Student: How does a binder grip a surface that mixes an exposed strand edge, greasy side chains and charged helices? The target is a lasso peptide biosynthesis PqqD family chaperone from Streptomyces, and the binder is a nanobody.

The target sequence: MTPLMAEQVSVVETEYGMVLLDERTGEYWQLTPSASTIVARLRDGGGVEEAVVALTRAFDVNEETARRDTLALVERLVQLQVMTR

The starting nanobody: EVQLVESGGGLVQPGGSLTLSCAASGSTSSINIMAWYRQAPGKKRELVAGINREGSPLYMDSVKGRFTISRDNAKNSVYLQMNSLRAEDTAVYYCAAGVWERWFVSFDYWGQGTLVTVSS

This is the structural model for those sequences.
């Protein structure tokens, strides 16, 4: 199952990371660098495994930790209605 | 706890300028992003501009080129210079402060708002 960005959410790339804007509510989130890496891969149609690979290449983190963090972030974004499953 | 106090709203003619100020007090060391939102009558609240601790700004397209956000970290204050004002800029303007959660900055603190009216 590949999570998707909710239709009302816009993604803006900035010098300091990715910003998510919920155009329905006006809420705005600046993501951490690791969260930005995860969302960038998922936004482009990638799955969790592509995000895990991106994390292990960009940060000093092992695959098991990267997978745990990826799944935790997806769960959090679904709770916020920023992503759907 | 963070408290935000806006000032500088008022009545201004189309094409005019106005500067909004927002002062933060309390536990301000946790603030990462400060932002301005606005809400016009009958419309939803929308982001106008944001600025991070390092001074890097973000502007919504509707205000880009006309508004400038700036920040004075020593005073824990953020400013919105609004130029070339139009009737559609009429709204209550809110200051908001965002703090880090584990994955992102979340805007948990809001001011009471200051009214800007652009009218002949």
């Amino acid at each position: 199952m590949t999570p998707l960005m909710a239709e009302q959410v816009s993604v803006v790339e900035t010098e300091y990371g990715m910003v998510l804007l919920d155009e329905r509510t006006g809420e705005y989130w600046q993501l951490t660098p690791s969260a930005s890496t995860i969302v960038a891969r998922l936004r482009d149609g990638g799955g969790v495994e592509e995000a895990v690979v991106a994390l292990t290449r960009a940060f000093d983190v092992n695959e098991e930790t990267a997978r745990r963090d990826t799944l935790a972030l997806v769960e959090r974004l679904v709770q916020l209605q920023v992503m759907t499953r | 706890e963070v408290q935000l106090v806006e000032s500088g709203g008022g009545l201004v003619q189309p094409g005019g300028s106005l500067t909004l100020s927002c002062a933060a007090s309390g536990s301000t060391s946790s603030i990462n992003i400060m932002a301005w939102y606005r809400q016009a009558p009958g419309k939803k609240r929308e982001l106008v501009a944001g600025i991070n601790r390092e001074g890097s700004p973000l502007y919504m397209d509707s205000v880009k080129g006309r508004f400038t956000i700036s920040r004075d970290n020593a005073k824990n204050s953020v400013y919105l210079q609004m130029n070339s004002l139009r009737a559609e800029d009429t709204a209550v303007y809110y200051c908001a402060a965002g703090v880090w959660e584990r994955w992102f900055v979340s805007f948990d603190y809001w001011g009471q708002g200051t009214l800007v009216t652009v009218s002949s």

Tutor: It has to bury nonpolar surface while finding partners for polar groups that lose their water. All structures and binding outcomes here are computed, not measured. Numbering is sequential along each chain, with no antibody scheme. Each mutant is a change to the template, meaning the best nanobody so far.

Student: Take p.Asn52Ile/p.Trp103Met. In CDR2, Asn52 rests against target Tyr16. In CDR3, Trp103 shares a backbone hydrogen bond with target Thr32 and lies on the helical residues Ala35, Asp69 and Leu73.

Tutor: Computed binding goes down sharply. The mutant cannot be placed reliably on the target, so its contacts are unknown, and either substitution could be responsible.

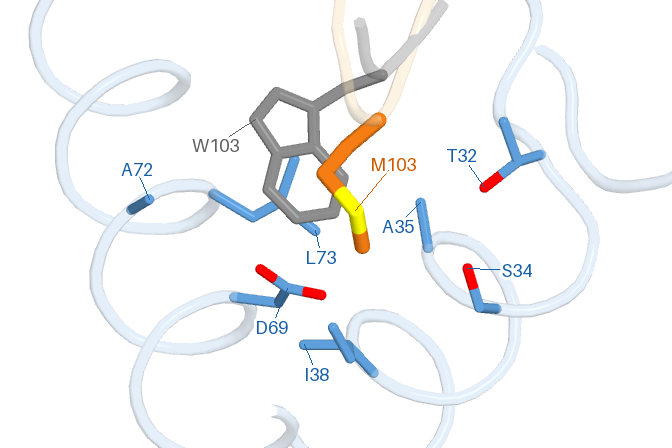
The p.Trp103Met site, with the old side chain gray, the new one orange and target residues, including Thr32, Ala35, Asp69 and Leu73, blue. Each close-up shows one of several predicted models, with close polar atoms joined by dashes; the text goes by what most predictions agree on, which may be fewer bonds.

Student: What about p.Asn52Leu alone, at that same contact with target Tyr16?

Tutor: It is predicted to destabilize the complex greatly. Again no trustworthy arrangement emerges. The position may need a small polar side chain, but there are no contacts to confirm that.

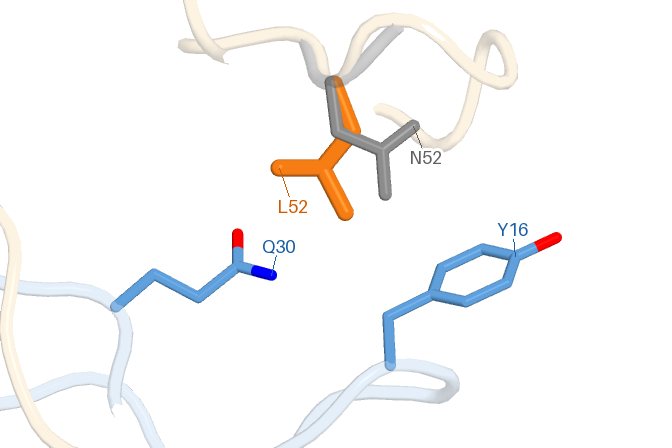
The p.Asn52Leu mutant laid onto the template's pose, beside target Tyr16 and Gln30.

Student: And p.Ile33His/p.Ser106Lys? Ile33 in CDR1 touches target Tyr28 and Gln30, while Ser106 in CDR3 has no consistent partner.

Tutor: Computed binding goes up, and this becomes the template. His33 hydrogen-bonds to target Gln30 as well as lying against it, and Lys106 grazes target Arg76. A polar partner plausibly suits the glutamine's amide, though this mutant cannot divide the credit.

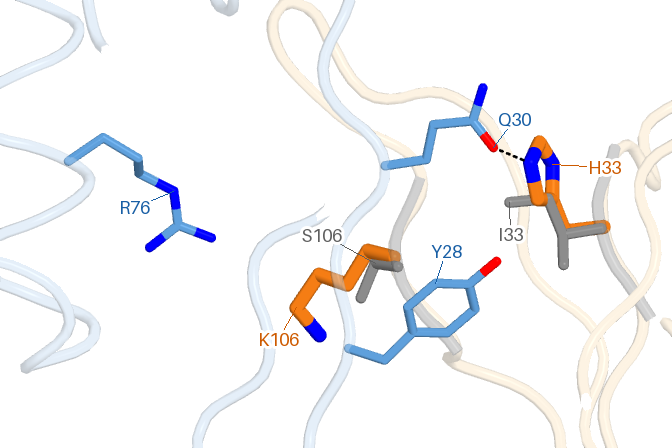
The p.Ile33His/p.Ser106Lys sites with target Tyr28, Gln30 and Arg76.

Student: In p.Ser56Tyr/p.Phe107Leu, the old CDR2 serine meets target Tyr16, and the old CDR3 phenylalanine meets target Tyr28. What happens?

Tutor: The pair is predicted to stabilize the complex, and both join the template. Each position keeps its partner, and binder Lys106 gains a salt bridge to target Glu27. A ring may offer Tyr16 more surface than serine does, but the leucine or the salt bridge could also contribute.

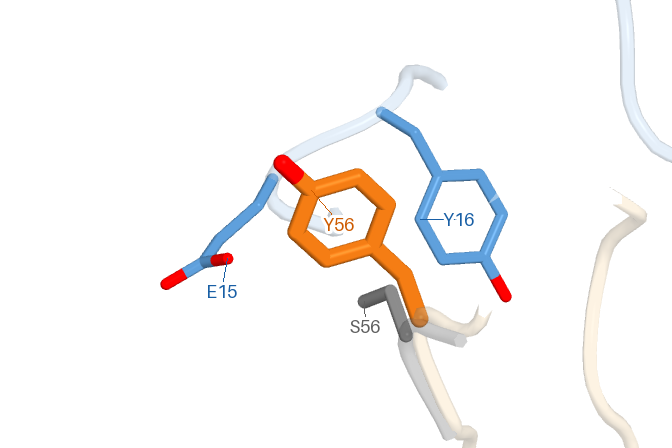
The p.Ser56Tyr site beside target Glu15 and Tyr16.

Student: How does p.Gly50Asn/p.Tyr56Leu fare? Both are in CDR2, where Gly50 just brushes target Tyr28 and Tyr56 leans on target Tyr16.

Tutor: Computed binding goes down, so the template stands. Asn50 presses on Tyr28 and hydrogen-bonds to both target tyrosines, while Leu56 still reaches Tyr16. Perhaps the new bonds fail to repay the cost of burying an amide, or the ring at 56 is missed.

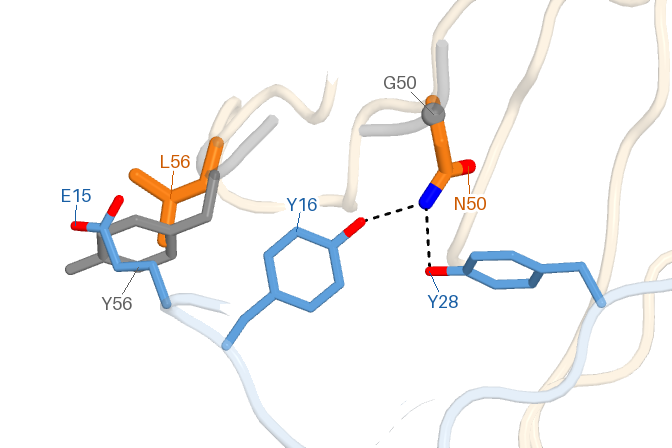
The p.Gly50Asn/p.Tyr56Leu sites with target Glu15, Tyr16 and Tyr28.

Student: Consider p.Trp103Lys/p.Leu107Met, replacing the tryptophan on the target's helices and the leucine on its Tyr28.

Tutor: A large destabilization is predicted. Lys103 keeps the backbone bond, hydrogen-bonds to target Ser34 and forms a salt bridge with Asp69, but leaves Ala35 and Leu73. Met107 stays on Tyr28. The polar gains may not cover the lost nonpolar contact, although the methionine could share the blame.

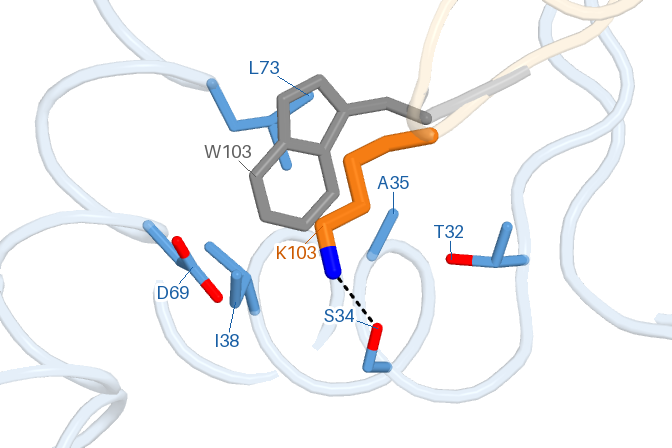
The p.Trp103Lys site among target Thr32, Ser34, Ala35, Asp69 and Leu73.

Student: What of p.Trp100Phe/p.Phe104Tyr, both in CDR3? Trp100 spans target Gln30, Leu31 and Thr32, and Phe104 sits among target Trp29, Leu31, Arg76 and Leu80.

Tutor: Computed binding falls a long way. Phe100 reaches only Thr32. Tyr104 keeps its neighbours and adds a hydrogen bond to Arg76, while binder Lys106 loses its salt bridge. Either the smaller ring at 100 or a hydroxyl in greasy surroundings could be costly.

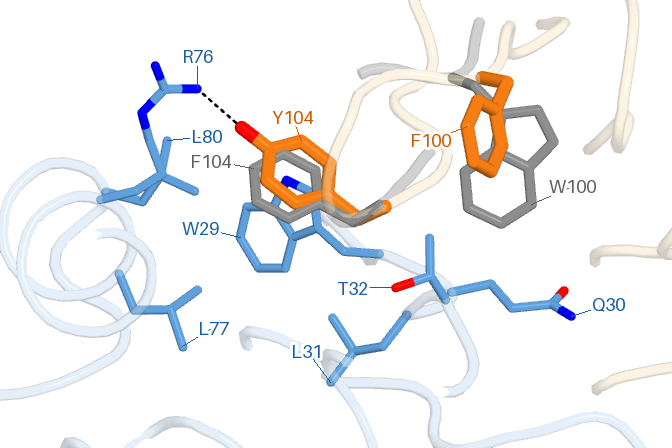
The p.Trp100Phe/p.Phe104Tyr sites with target Trp29, Leu31, Thr32, Arg76 and Leu80.

Student: Glu101 in CDR3 forms a salt bridge with target Arg76. What does p.Glu101Trp do?

Tutor: It sends computed binding steeply down. Trp101 finds no lasting partner, and binder Trp103 shifts from target Asp69 toward Ala72 and Arg76. The charge pair probably matters in itself and may also hold the loop in position.

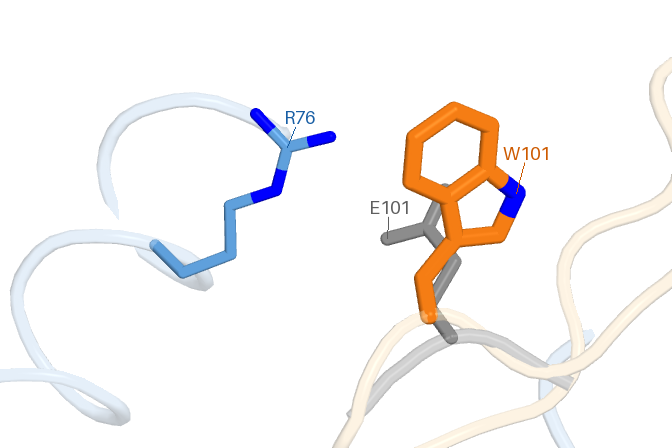
The p.Glu101Trp site beside target Arg76.

Student: And p.His33Asn? In the template, this CDR1 histidine touches target Tyr28 and Gln30, hydrogen-bonding to the latter.

Tutor: Computed binding goes up, and Asn33 enters the template. It retains the contact and hydrogen bond with Gln30 but leaves Tyr28, and binder Trp103 gains a further hydrogen bond to target Thr32 involving backbone. A compact amide may satisfy Gln30 while letting CDR3 settle better.

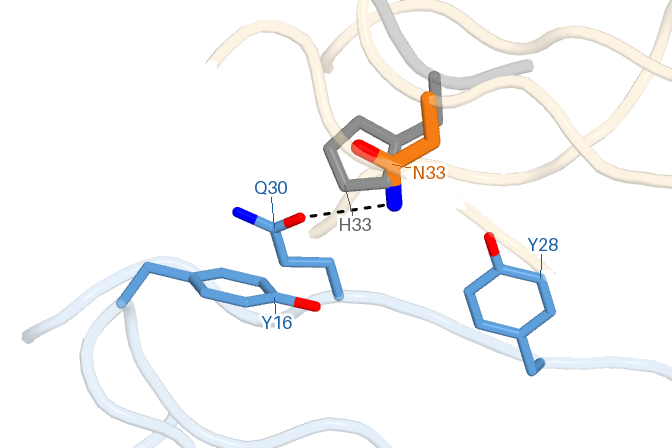
The p.His33Asn site with target Tyr16, Tyr28 and Gln30.

Student: Binder Lys106 now lies along target Trp29. What if p.Lys106Ser restores the starting residue?

Tutor: That is predicted to destabilize the complex, so lysine stays. Ser106 only skims target Tyr28 and Trp29, suggesting that lysine's long hydrocarbon stem gives useful contact with the indole.

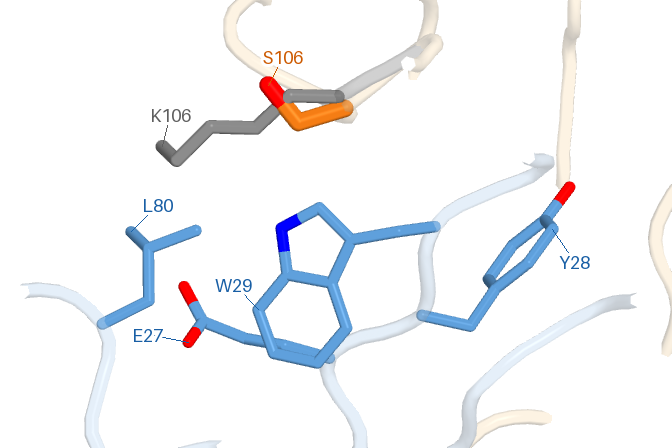
The p.Lys106Ser site near target Glu27, Tyr28, Trp29 and Leu80.

Student: How about p.Trp103Val? The tryptophan bonds to target Thr32 and covers Ala35, Asp69 and Leu73.

Tutor: Computed binding drops heavily. Val103 preserves the backbone pairing and touches Thr32 and Ala35, but loses the additional hydrogen bond along with Asp69 and Leu73. Hydrophobic character seems insufficient without the reach to span both helices.

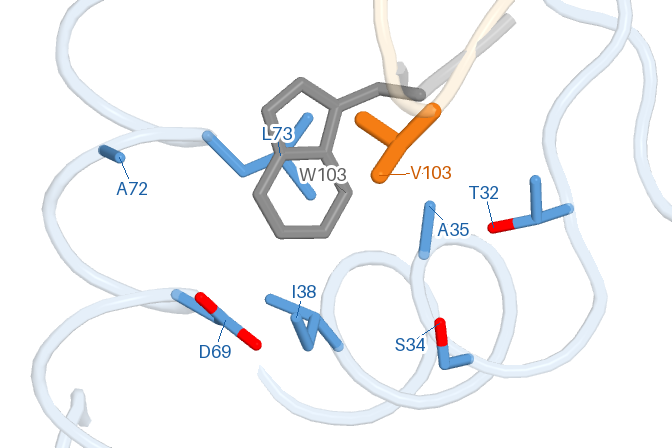
The p.Trp103Val site among target Thr32, Ala35, Asp69 and Leu73.

Student: What follows from p.Lys106Tyr, again replacing the lysine on target Trp29?

Tutor: The complex is predicted to be much less stable. Tyr106 also lies on Trp29, so the contacts do not explain the loss. Lysine's charge or flexibility might matter.

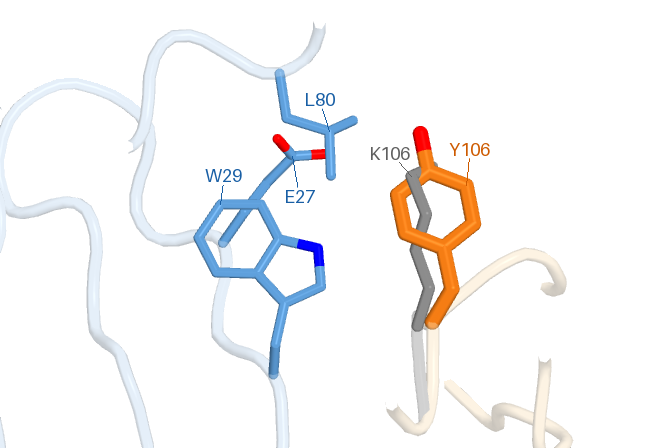
The p.Lys106Tyr site near target Glu27, Trp29 and Leu80.

Student: Then p.Trp100Leu/p.Trp103Arg? One tryptophan covers target Gln30 through Thr32, and the other bonds to Thr32 and bridges the helices.

Tutor: Computed binding goes far down. Leu100 hardly reaches Thr32. Arg103 keeps the Thr32 bonds and adds a hydrogen bond to target Ser34 and a salt bridge to Asp69, yet gives up Ala35 and Leu73. Losing the broad rings probably hurts, in shares this mutant cannot resolve.

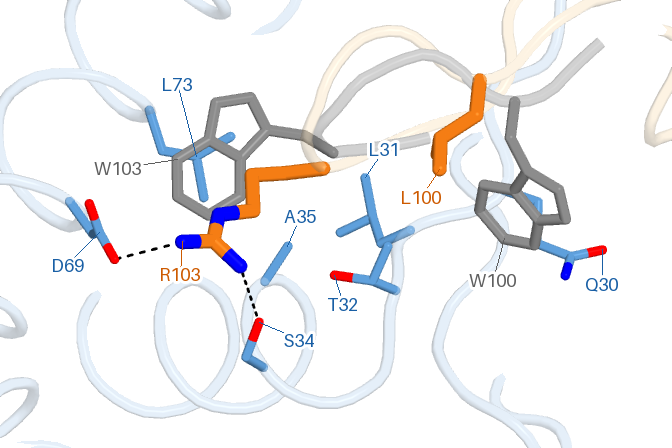
The p.Trp100Leu/p.Trp103Arg sites with target Gln30, Leu31, Thr32, Ser34 and Asp69.

Student: In p.Leu58Trp/p.Phe104Met, the CDR2 leucine has only glancing contact with target Val12, Val19 and Tyr28. The phenylalanine sits between the target's strand and helix, at Trp29, Leu31, Arg76 and Leu80.

Tutor: Together they are predicted to destabilize the complex severely. Trp58 settles against Val19 and Tyr28, while Met104 keeps its neighbours except Arg76. A flexible chain may fill that hollow less well than a flat ring, though bulk at 58 could also be unwelcome.

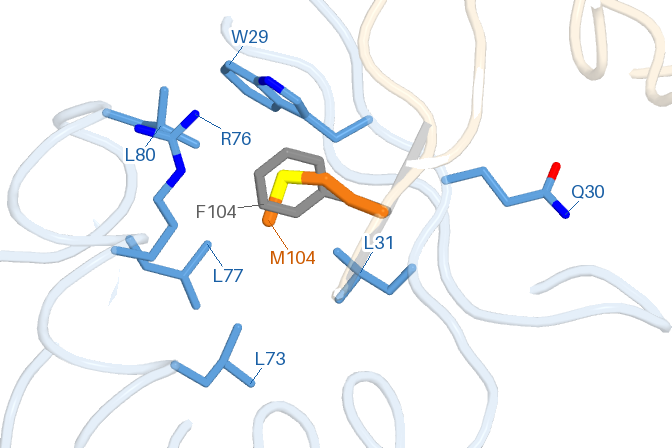
The p.Phe104Met site among target Trp29, Leu31, Arg76 and Leu80.

Student: What about p.Gly50Leu/p.Val105Tyr? Gly50 is at the fringe of target Tyr28, and Val105 in CDR3 pairs its backbone with that of target Gln30.

Tutor: Computed binding goes down drastically, and no dependable placement is found. Both substitutions add bulk near the target's strand, so crowding is a reasonable guess, with no contacts to test it.

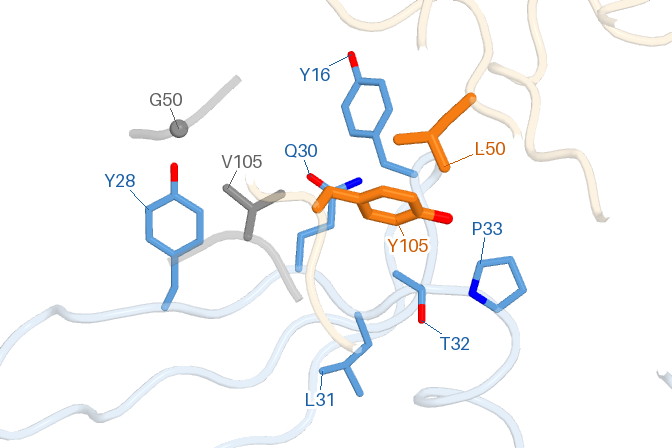
The p.Gly50Leu/p.Val105Tyr sites with target Tyr16, Tyr28, Gln30 and Thr32.

Student: And p.Tyr56Ser/p.Phe104Trp, changing the ring on target Tyr16 and the ring in the hollow by target Trp29 and Leu80?

Tutor: The prediction is strong destabilization. Ser56 still meets Tyr16, and Trp104 adds target Leu73 and Leu77 to its neighbours. However, binder Glu101 loses its salt bridge to Arg76, and binder Met60 leaves target Leu21. The larger ring may displace other parts of the interface, though removing Tyr56 confounds that reading.

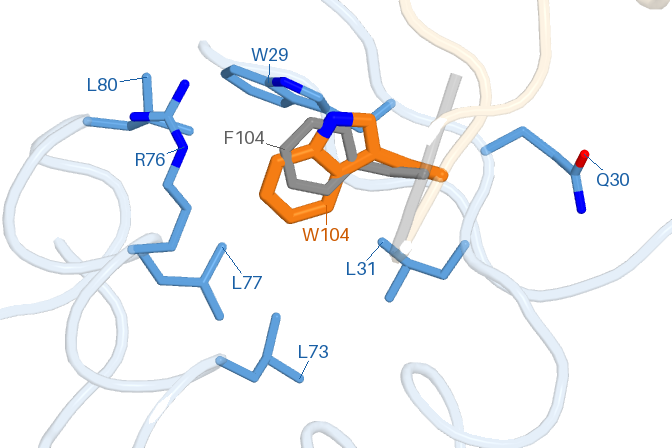
The p.Phe104Trp site among target Trp29, Leu31, Leu73, Arg76, Leu77 and Leu80.

Student: Take p.Asn32Val/p.Trp100Pro. The binder's Asn32, in CDR1, brushes target Gln30, and Trp100 covers target Gln30, Leu31 and Thr32.

Tutor: Computed binding goes down by a wide margin. Neither new residue holds a contact with the target. Proline removes the indole and restricts the loop's backbone, making it the likelier cause, but its effect is not isolated.

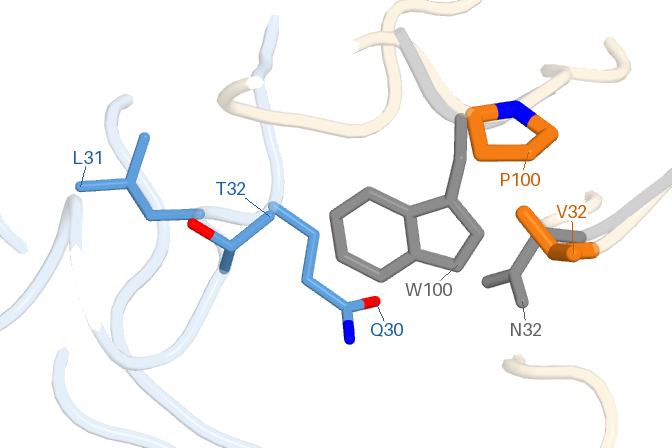
The p.Asn32Val/p.Trp100Pro sites beside target Gln30, Leu31 and Thr32.

Student: What does p.Trp103Arg do by itself, in place of the ring on target Ala35, Asp69 and Leu73?

Tutor: It is predicted to destabilize the complex greatly. Arg103 keeps the backbone pairing with target Thr32 and forms a salt bridge with Asp69, but loses Ala35, Leu73 and the additional Thr32 bond. As the lysine mutant also suggests, matching a charge seems a poor trade for the indole's broad coverage.

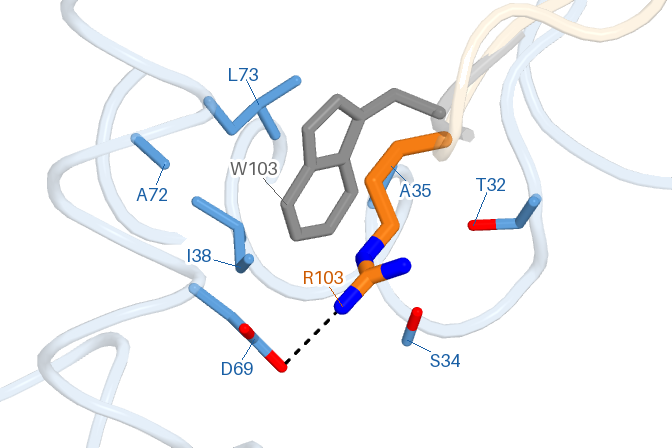
The p.Trp103Arg site among target Thr32, Ala35, Asp69 and Leu73.

Student: How does p.Tyr56Ser/p.Lys106Gln fare, with the old residues on target Tyr16 and Trp29 respectively?

Tutor: Computed binding goes down, and the template is kept. Both partners remain in contact, so the cause is not evident. A smaller surface at 56 or the missing charge at 106 might account for it.

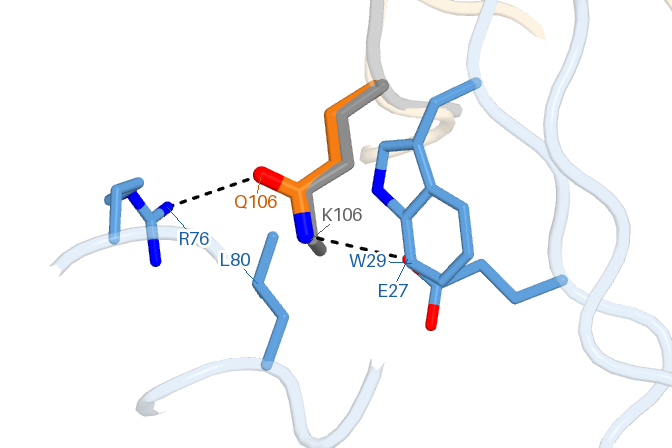
The p.Lys106Gln site near target Glu27, Trp29, Arg76 and Leu80.

Student: Which design comes out best overall?

Tutor: The template carrying p.Ile33Asn/p.Ser56Tyr/p.Ser106Lys/p.Phe107Leu. Its computed binding is far above the starting nanobody's, and its interface is predicted with confidence.

Its sequence: EVQLVESGGGLVQPGGSLTLSCAASGSTSSINNMAWYRQAPGKKRELVAGINREGYPLYMDSVKGRFTISRDNAKNSVYLQMNSLRAEDTAVYYCAAGVWERWFVKLDYWGQGTLVTVSS

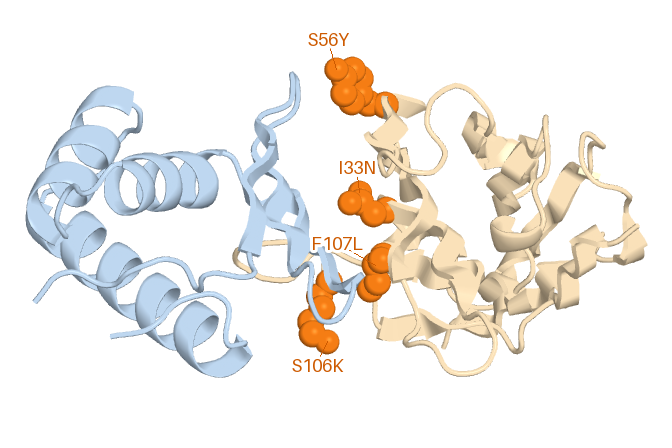
The whole final complex, with the target pale blue, the binder pale orange and side chains that differ from the start as orange spheres.

Student: So what does this target want from a binder?

Tutor: The predictions favor a CDR3 that pairs its backbone with target Gln30 and Thr32, through binder Val105 and Trp103, and lays aromatic rings around those bonds. Tryptophan at 103 spans the helices, glutamate at 101 meets target Arg76, and lysine at 106 lies on target Trp29; single substitutions support all three. Trp100 and Phe104 also appear preferred, on evidence from double mutants only. Binder Arg102 pairs with target Asp69, and framework Tyr37, Leu47 and Met60 meet target Gly26, Tyr28 and Leu21, though no mutant tests these.

Around that core, the predictions favor a compact amide at binder position 33 for target Gln30, and asparagine at 52 beside target Tyr16. Binder Tyr56, Leu107 and Gly50 are reasonable to keep, although none is tested alone. The predictions disfavor aliphatic replacements at 52, serine or tyrosine at 106, loss of the Glu101 salt bridge, and trading the ring at 103 for a small or charged side chain. An added hydrogen bond or a bigger ring is not expected to help when it costs the fit already there.